# Nanobody variants against a GIY-YIG nuclease family protein

The target is a GIY-YIG nuclease family protein from the bacterium Endozoicomonas. The site considered here combines strands, helices and loops, with a mixture of hydrophobic, polar and charged residues.

Target sequence: MNWFVYIILASNNSLYTGITTNVERRWKEHAGEKKGGARFFNGKKPAALMYVEAGHNRSTASRREAAIKKMTRTQKEALLKEKQNIASNYAEVLSVETRL

The binder is a nanobody of 122 residues, with three variable loops (CDR1, CDR2 and CDR3) on a supporting framework.

Starting sequence: DVQLVESGGGLVQPGGSLRLSCAASGFTFSDYRMGWFRQAPGKEREFIGAISPSGRKTWYAYSEKGRFTISRDNSKNTLYLQMNSLRPEDTAVYYCAALIGVSVNYDYGLYWGQGTLVTVSS

Modelled complex:
């Protein structure tokens, strides 16, 4: 099963790291469009999907997630520029909010 | 070199309106998701909203309550923030941000402008 490692910029300017088998579903969960979003997003919203890394199984994704969580903000921002970042594949399909 | 230059800030009375502009250069503007953030004195920088590369999708922090509208003109490489019904608590430095690109030849990351000051004074 294909696992992805991702980074989301939250509405309070913090960076959230997670893993999933389905990036679009996980985004909708964090945005409140589906149940099951992380408690991290209680009281704040996902602002942008900044990083997605493919080519993992559950074990390698979990290790990569842990490694990224130990990085400084500057190191995480450097990841966003790396060629393995496929977050651009999701730029047009994600929405987090309905205007009135 | 990625450059984002905000303009249009200034002093406005409560209830007034302002339109902020963000002129982009050094990258293919139409490939990037763009956003607006603000930072009030003594507070953390906070998200206002974002717009897709095409401009077809927008989303906003709930706290904006429909007073702010994000738009873009890809032919002019410009991002806009229309702010209406301004309140003293909207006083902040407003930042344009380039969030992520969509093309196969993108050089993307999180990029910020220098900011433009908006003061709403009673």
């Amino acid at each position: 099963m294909n696992w992805f490692v991702y980074i989301i910029l939250a509405s309070n300017n913090s960076l959230y790291t997670g893993i999933t088998t389905n990036v679009e579903r996980r985004w909708k969960e964090h945005a409140g469009e589906k149940k099951g979003g992380a408690r991290f997003f209680n009281g704040k919203k996902p602002a942008a999907l900044m990083y997605v890394e493919a080519g993992h199984n559950r074990s390698t994704a979990s290790r990569r997630e842990a490694a990224i969580k130990k990085m400084t903000r500057t190191q995480k921002e450097a990841l966003l520029k790396e060629k393995q970042n496929i977050a651009s594949n999701y730029a047009e399909v994600l929405s987090v909010e309905t205007r009135l | 070199d990625v450059q984002l230059v905000e303009s249009g800030g200034g002093l406005v009375q409560p209830g007034g309106s302002l339109r902020l502009s963000c002129a982009a250069s050094g990258f293919t503007f139409s490939d990037y998701r763009m956003g607006w953030f603000r930072q009030a004195p003594g507070k953390e920088r906070e998200f206002i909203g974002a717009i897709s590369p095409s401009g077809r999708k927008t989303w906003y922090a709930y706290s904006e309550k429909g007073r702010f509208t994000i738009s873009r003109d890809n032919s002019k490489n410009t991002l806009y923030l229309q702010m209406n019904s301004l309140r003293p608590e909207d006083t902040a430095v407003y930042y344009c941000a380039a969030l992520i690109g969509v093309s196969v030849n993108y050089d993307y990351g999180l990029y910020w402008g220098q900011g433009t000051l908006v003061t709403v004074s009673s």

The structures and outcomes below are all predictions, with no affinity measurements behind them. Each variant makes one mutation in the incumbent, the best design so far, and is compared with it. Positions are counted sequentially along each chain, without an antibody numbering scheme.

1. Y to F at position 106, in CDR3, comes out behind the starting design in the prediction. The mutation keeps the aromatic ring and removes its hydroxyl. Neither design can be placed reliably on the target, so there are no contacts to explain the difference. Tyrosine stays.

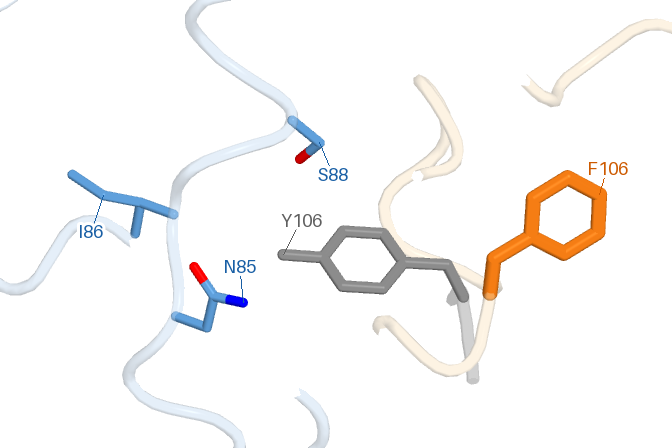
Y to F at position 106, with the old side chain in gray, the new one in orange, and target residues N85, I86 and S88 in blue. These views use one predicted model apiece and draw its polar contacts as dashes; the text counts only contacts that most of the models share.

2. V to S at position 102, also in CDR3, comes out ahead in the prediction. Where the valine design has no dependable placement, this one settles on the target with its serine just brushing target S88. So light a contact explains little, though a small polar side chain may suit this spot better than a branched hydrophobic one. The variant becomes the incumbent, and S102 is carried forward.

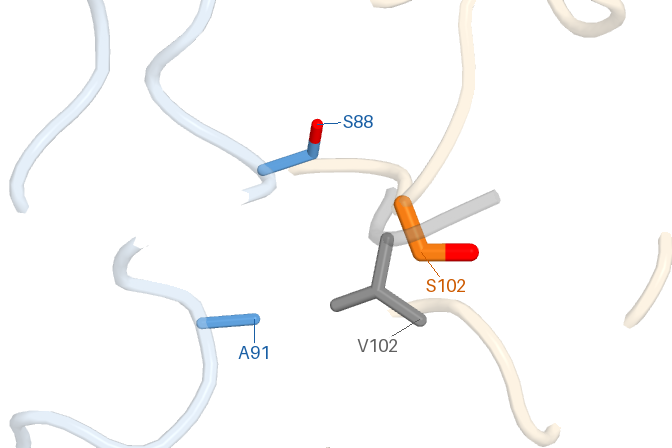
V to S at position 102, shown with target S88 and A91.

3. With G to P at position 109, in CDR3, the prediction puts the variant far behind. The glycine only grazes target M50 and K81, yet with proline the nanobody has no reliable placement. Glycine permits backbone angles that proline's ring forbids, so the cost may lie in the shape of the loop.

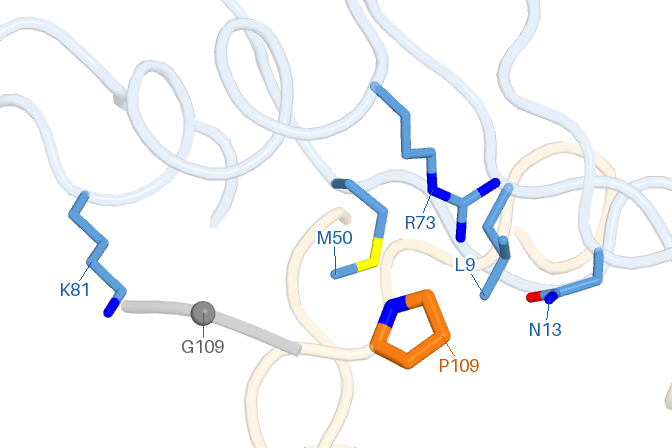
G to P at position 109, overlaid on the incumbent's pose near target M50, R73 and K81.

4. Y to R at position 111, at the end of CDR3, falls far behind in the prediction. The tyrosine makes light contact with target K81, while the arginine variant cannot be positioned with confidence. Bringing a positive charge toward a lysine is a plausible problem, as is losing the aromatic ring.

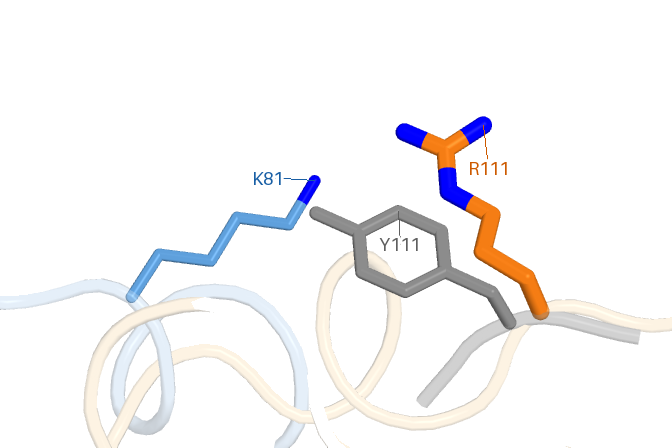
Y to R at position 111, laid onto the incumbent's pose beside target K81.

5. I to E at position 51, in CDR2, comes out about level in the prediction. Neither side chain keeps a consistent contact with the target. Elsewhere, binder T58 gains a hydrogen bond between its backbone and that of target E97, but this brings no clear overall advantage. The incumbent keeps its isoleucine.

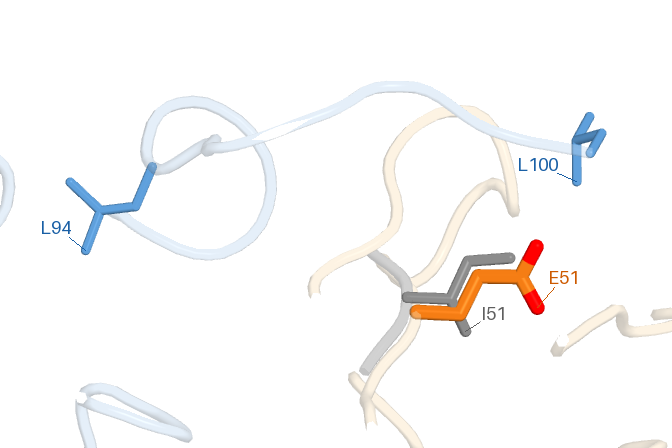
I to E at position 51, shown with target L94 and L100.

6. S to E at position 103, in CDR3, leaves the variant far behind in the prediction. The serine sits lightly against target S88, and with glutamate the modelled complex becomes uncertain. A longer, charged side chain may be hard to accommodate here, particularly if it is partly shielded from water.

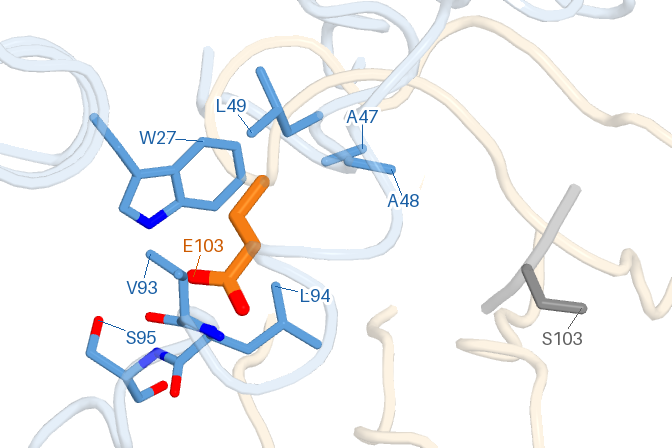
S to E at position 103, overlaid on the incumbent's pose with target residues including W27, A48, L49 and L94.

7. For R to E at position 33, in CDR1, the prediction is roughly a tie. Arginine forms hydrogen bonds to the backbone of target Y90 and A91, whereas glutamate only skims target A47, A48 and A91. Reversing the charge and giving up those bonds changes little, which suggests that they are dispensable. With no clear gain, R33 stays in the binder.

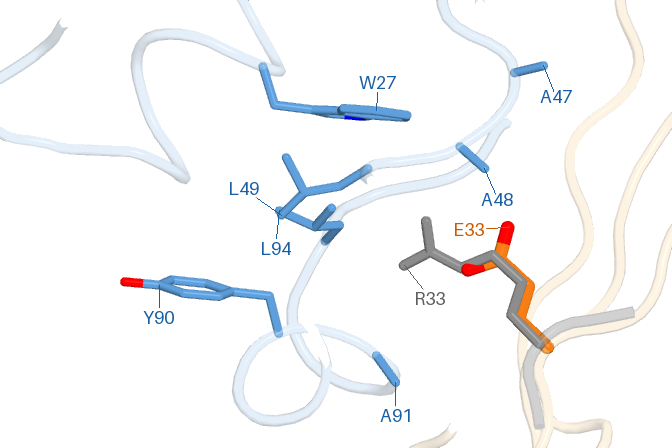
R to E at position 33, with target residues including A47, A48, Y90 and A91.

8. L to I at position 110, in CDR3, comes out far behind in the prediction. Leucine rests against target M50, but the isoleucine variant finds no convincing placement. The two side chains have the same size and similar hydrophobicity, so shape is the likely issue: isoleucine branches next to the backbone, where it may disturb the loop.

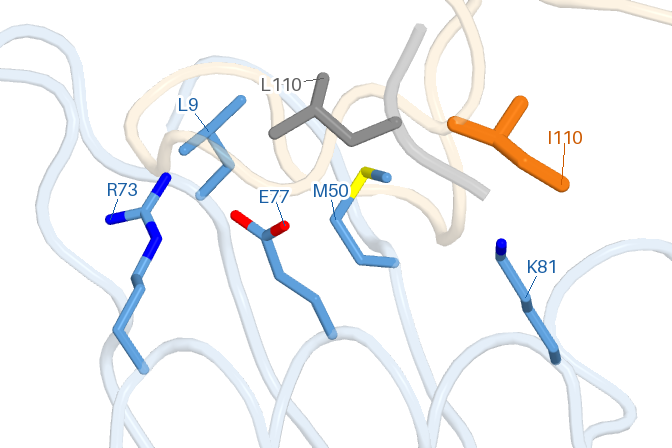
L to I at position 110, laid onto the incumbent's pose near target L9, M50 and K81.

9. S to I at position 102 puts the variant behind in the prediction. The serine's faint contact with target S88 gives way to an uncertain complex. Isoleucine resembles the valine that began at this CDR3 position, strengthening the inference that a branched hydrophobic side chain fits poorly here.

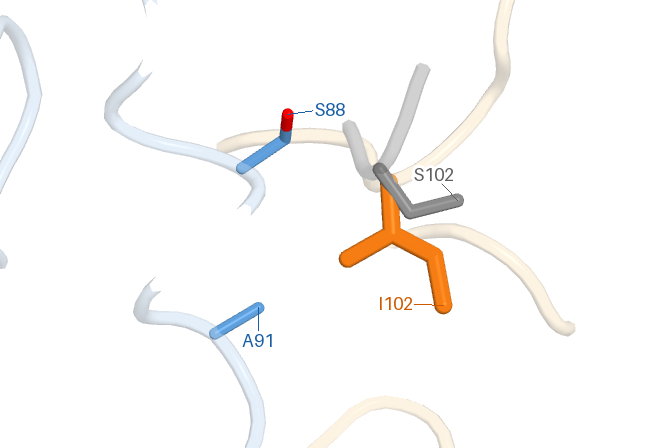
S to I at position 102, shown with target S88 and A91.

10. S to D at position 102 lands far behind in the prediction. Serine lies at the edge of target S88, while the aspartate variant has no trustworthy contacts to compare. Polarity alone is apparently insufficient. Taken with valine and isoleucine, this points to a preference for a side chain that is both small and uncharged.

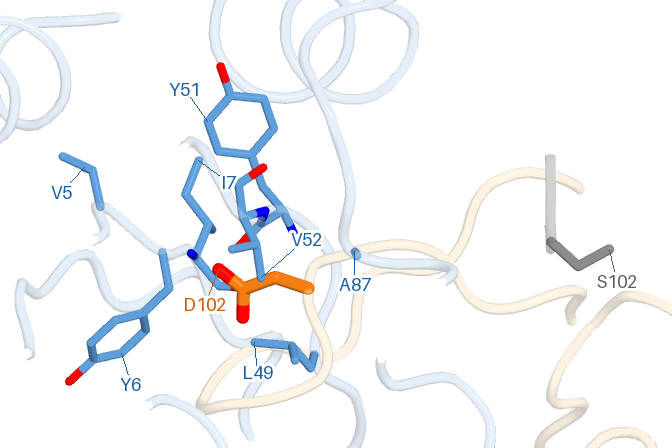
S to D at position 102, overlaid on the incumbent's pose with target residues including L49, Y51 and A87.

11. With R to N at position 33, in CDR1, the variant comes out far behind in the prediction. The arginine's hydrogen bonds to the backbone of target Y90 and A91 are replaced by no dependable arrangement. Blaming those lost bonds is tempting, but glutamate loses them too and stays level. The contacts do not explain this result.

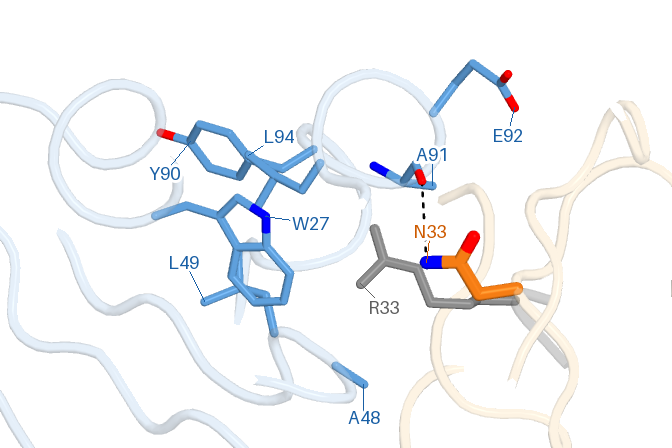
R to N at position 33, with target residues including Y90, A91 and E92.

12. Y to D at position 108, in CDR3, trails far behind the incumbent in the prediction. Tyrosine lies against target N85 and S88, and with aspartate the nanobody's position is unresolved. A short, charged side chain probably cannot replace the broad surface that the ring offers these residues.

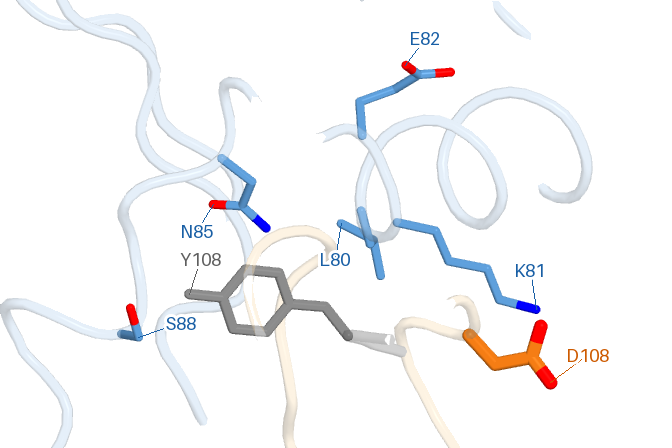
Y to D at position 108, laid onto the incumbent's pose near target K81, N85 and S88.

13. W to R at position 59, in CDR2, comes out far behind in the prediction. Tryptophan nestles against target A31, K45 and P46 and forms a hydrogen bond to the backbone of P46. The arginine variant has no reliable placement. Arginine is also large and can donate hydrogen bonds, but it lacks the wide hydrophobic face, and its charge may be unwelcome beside target K45.

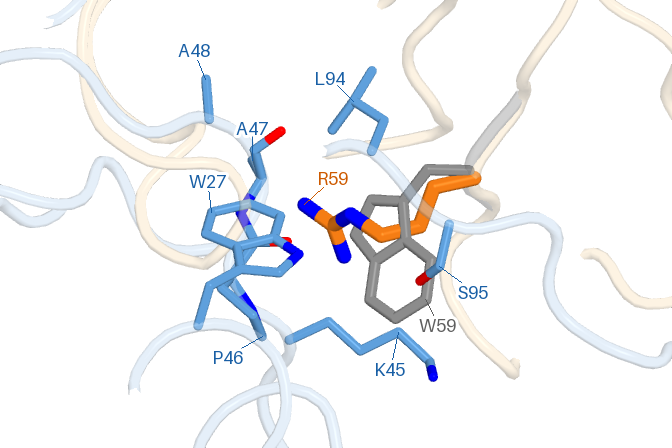
W to R at position 59, overlaid on the incumbent's pose near target K45, P46 and A47.

14. For W to V at position 59, the prediction places the variant far behind. The tryptophan's fit against target A31, K45 and P46 gives way to a poorly defined complex. Valine is hydrophobic, but it is much smaller and its side chain cannot form a hydrogen bond. Both replacements suggest that this position needs tryptophan's combination of a large flat ring and a donor group.

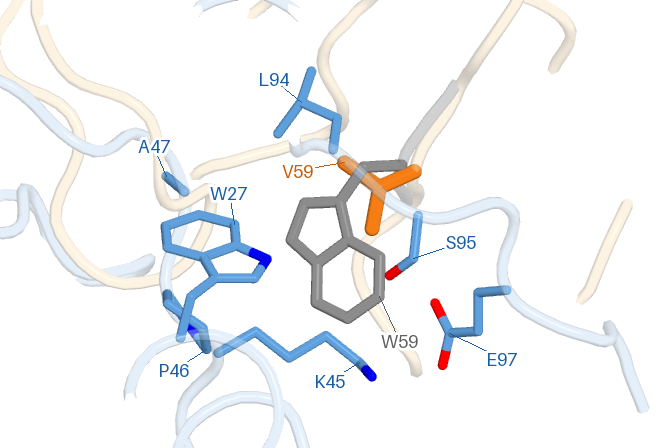
W to V at position 59, laid onto the incumbent's pose with target residues including W27, K45 and P46.

15. Y to L at position 108 ends up far behind in the prediction. Tyrosine covers target N85 and S88, whereas the leucine variant cannot be placed with any assurance. Since neither a charged nor an aliphatic replacement serves at this CDR3 position, the ring, its hydroxyl or both probably matter.

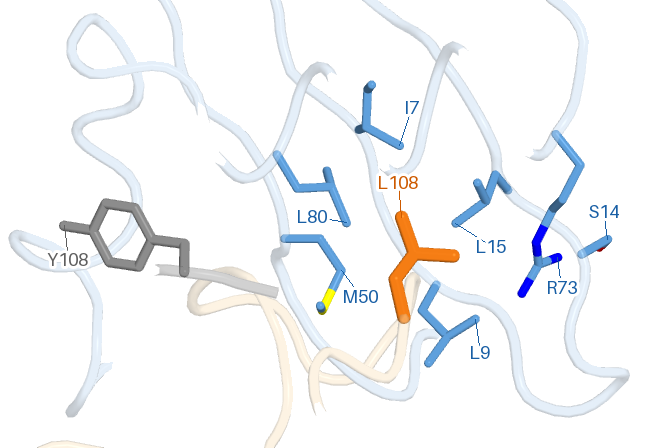
Y to L at position 108, overlaid on the incumbent's pose with target residues including L9, M50 and L80.

16. I to W at position 100, in CDR3, comes out behind in the prediction. Isoleucine sits against target M50 and A87, and with tryptophan the placement becomes doubtful. A larger hydrophobic side chain helps only if there is room for it, and here it may crowd the target or its own loop.

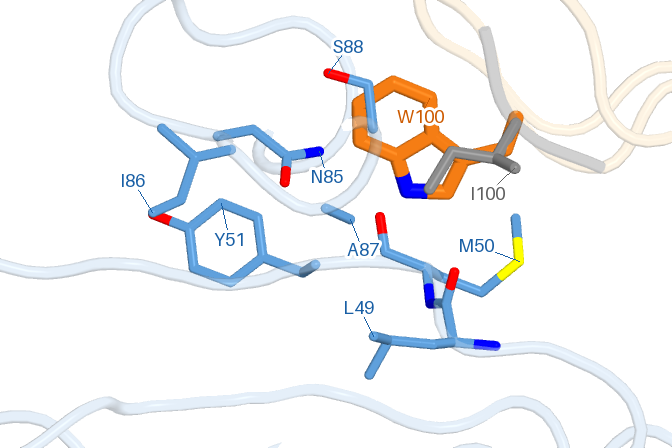
I to W at position 100, with target residues including M50, A87 and S88.

17. With L to I at position 99, in CDR3, the variant falls behind in the prediction. Leucine fits against target A48, which isoleucine hardly reaches. Binder R33 gains a hydrogen bond to the backbone of target L49, while binder I100 loses its packing against target A87. Moving the branch point seems to loosen the local fit by more than the new bond repays.

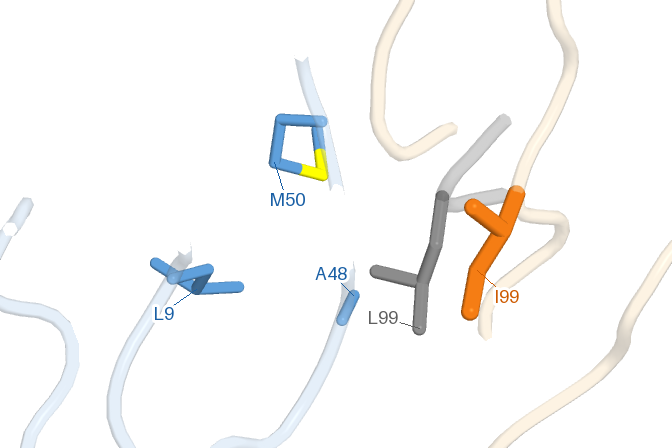
L to I at position 99, shown with target L9, A48 and M50.

18. I to G at position 100 comes out far ahead in the prediction. The isoleucine's packing against target M50 and A87 dwindles to a faint touch on M50, and binder L110 also loses its packing there. In exchange, binder Y108 gains a hydrogen bond to the backbone of target M50 and settles against target L80, while binder Y111 gains a hydrogen bond to target K81. Less bulk and a freer backbone plausibly let the rest of CDR3 seat itself better, which also fits the tryptophan result. This variant becomes the incumbent.

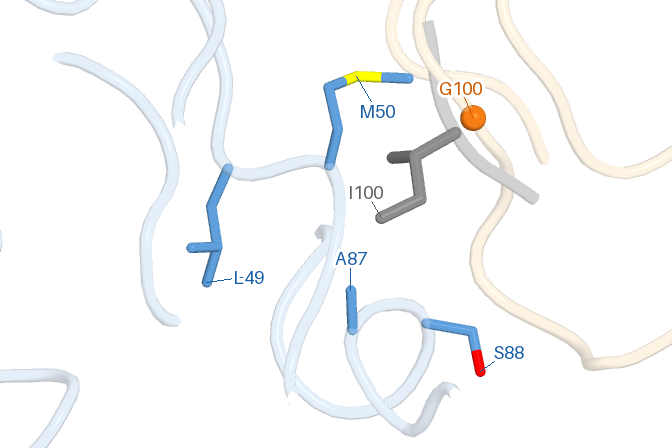
I to G at position 100, shown with target L49, M50, A87 and S88.

The best design overall is variant 18, which carries V to S at position 102 and I to G at position 100. It comes out far ahead of the starting design in the prediction, with moderate confidence in its modelled interface.

Final sequence: DVQLVESGGGLVQPGGSLRLSCAASGFTFSDYRMGWFRQAPGKEREFIGAISPSGRKTWYAYSEKGRFTISRDNSKNTLYLQMNSLRPEDTAVYYCAALGGSSVNYDYGLYWGQGTLVTVSS

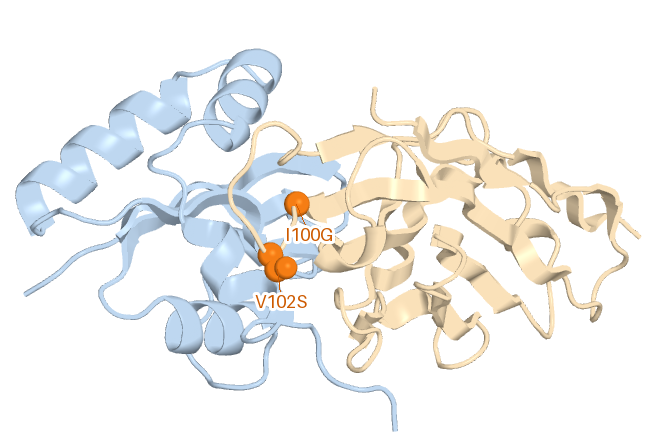
The whole final complex, with the target in pale blue, the binder in pale orange and the side chains that differ from the start as orange spheres.

The predictions favor a CDR3 that fits around target A48, M50, L80 and K81. That means tyrosines at binder positions 108 and 111, where they supply hydrogen bonds and, at 108, packing. It also means leucines at 99 and 110, which meet target A48 and L9 respectively in the final model. In CDR2, position 59 calls for tryptophan, which now lies against target A31, K45 and V96 and keeps its bond to the backbone of target P46.

Other contacts broaden the modelled interface, although no variant tests them. Binder F37, F47 and W112 together cover target L9, S11, N13 and A47. Binder P53, S54 and K57 meet target A91, E92 and S95, while binder Y60, G66, F68 and T69 gather around target R99.

Beside the large contact residues, the predictions favor small ones: glycine at binder position 100, serine at 102 and 103, and glycine over proline at 109. They argue against bulk at 100, branched hydrophobic residues at 102, acidic residues at 102, 103 or 108, arginine at 59 or 111, and isoleucine at 99 or 110. Positions 33 and 51 tolerate glutamate without a clear gain, though asparagine at 33 is one to avoid. The binder predicted to suit this target best keeps its aromatic and leucine contacts and leaves CDR3 room to bring them into place.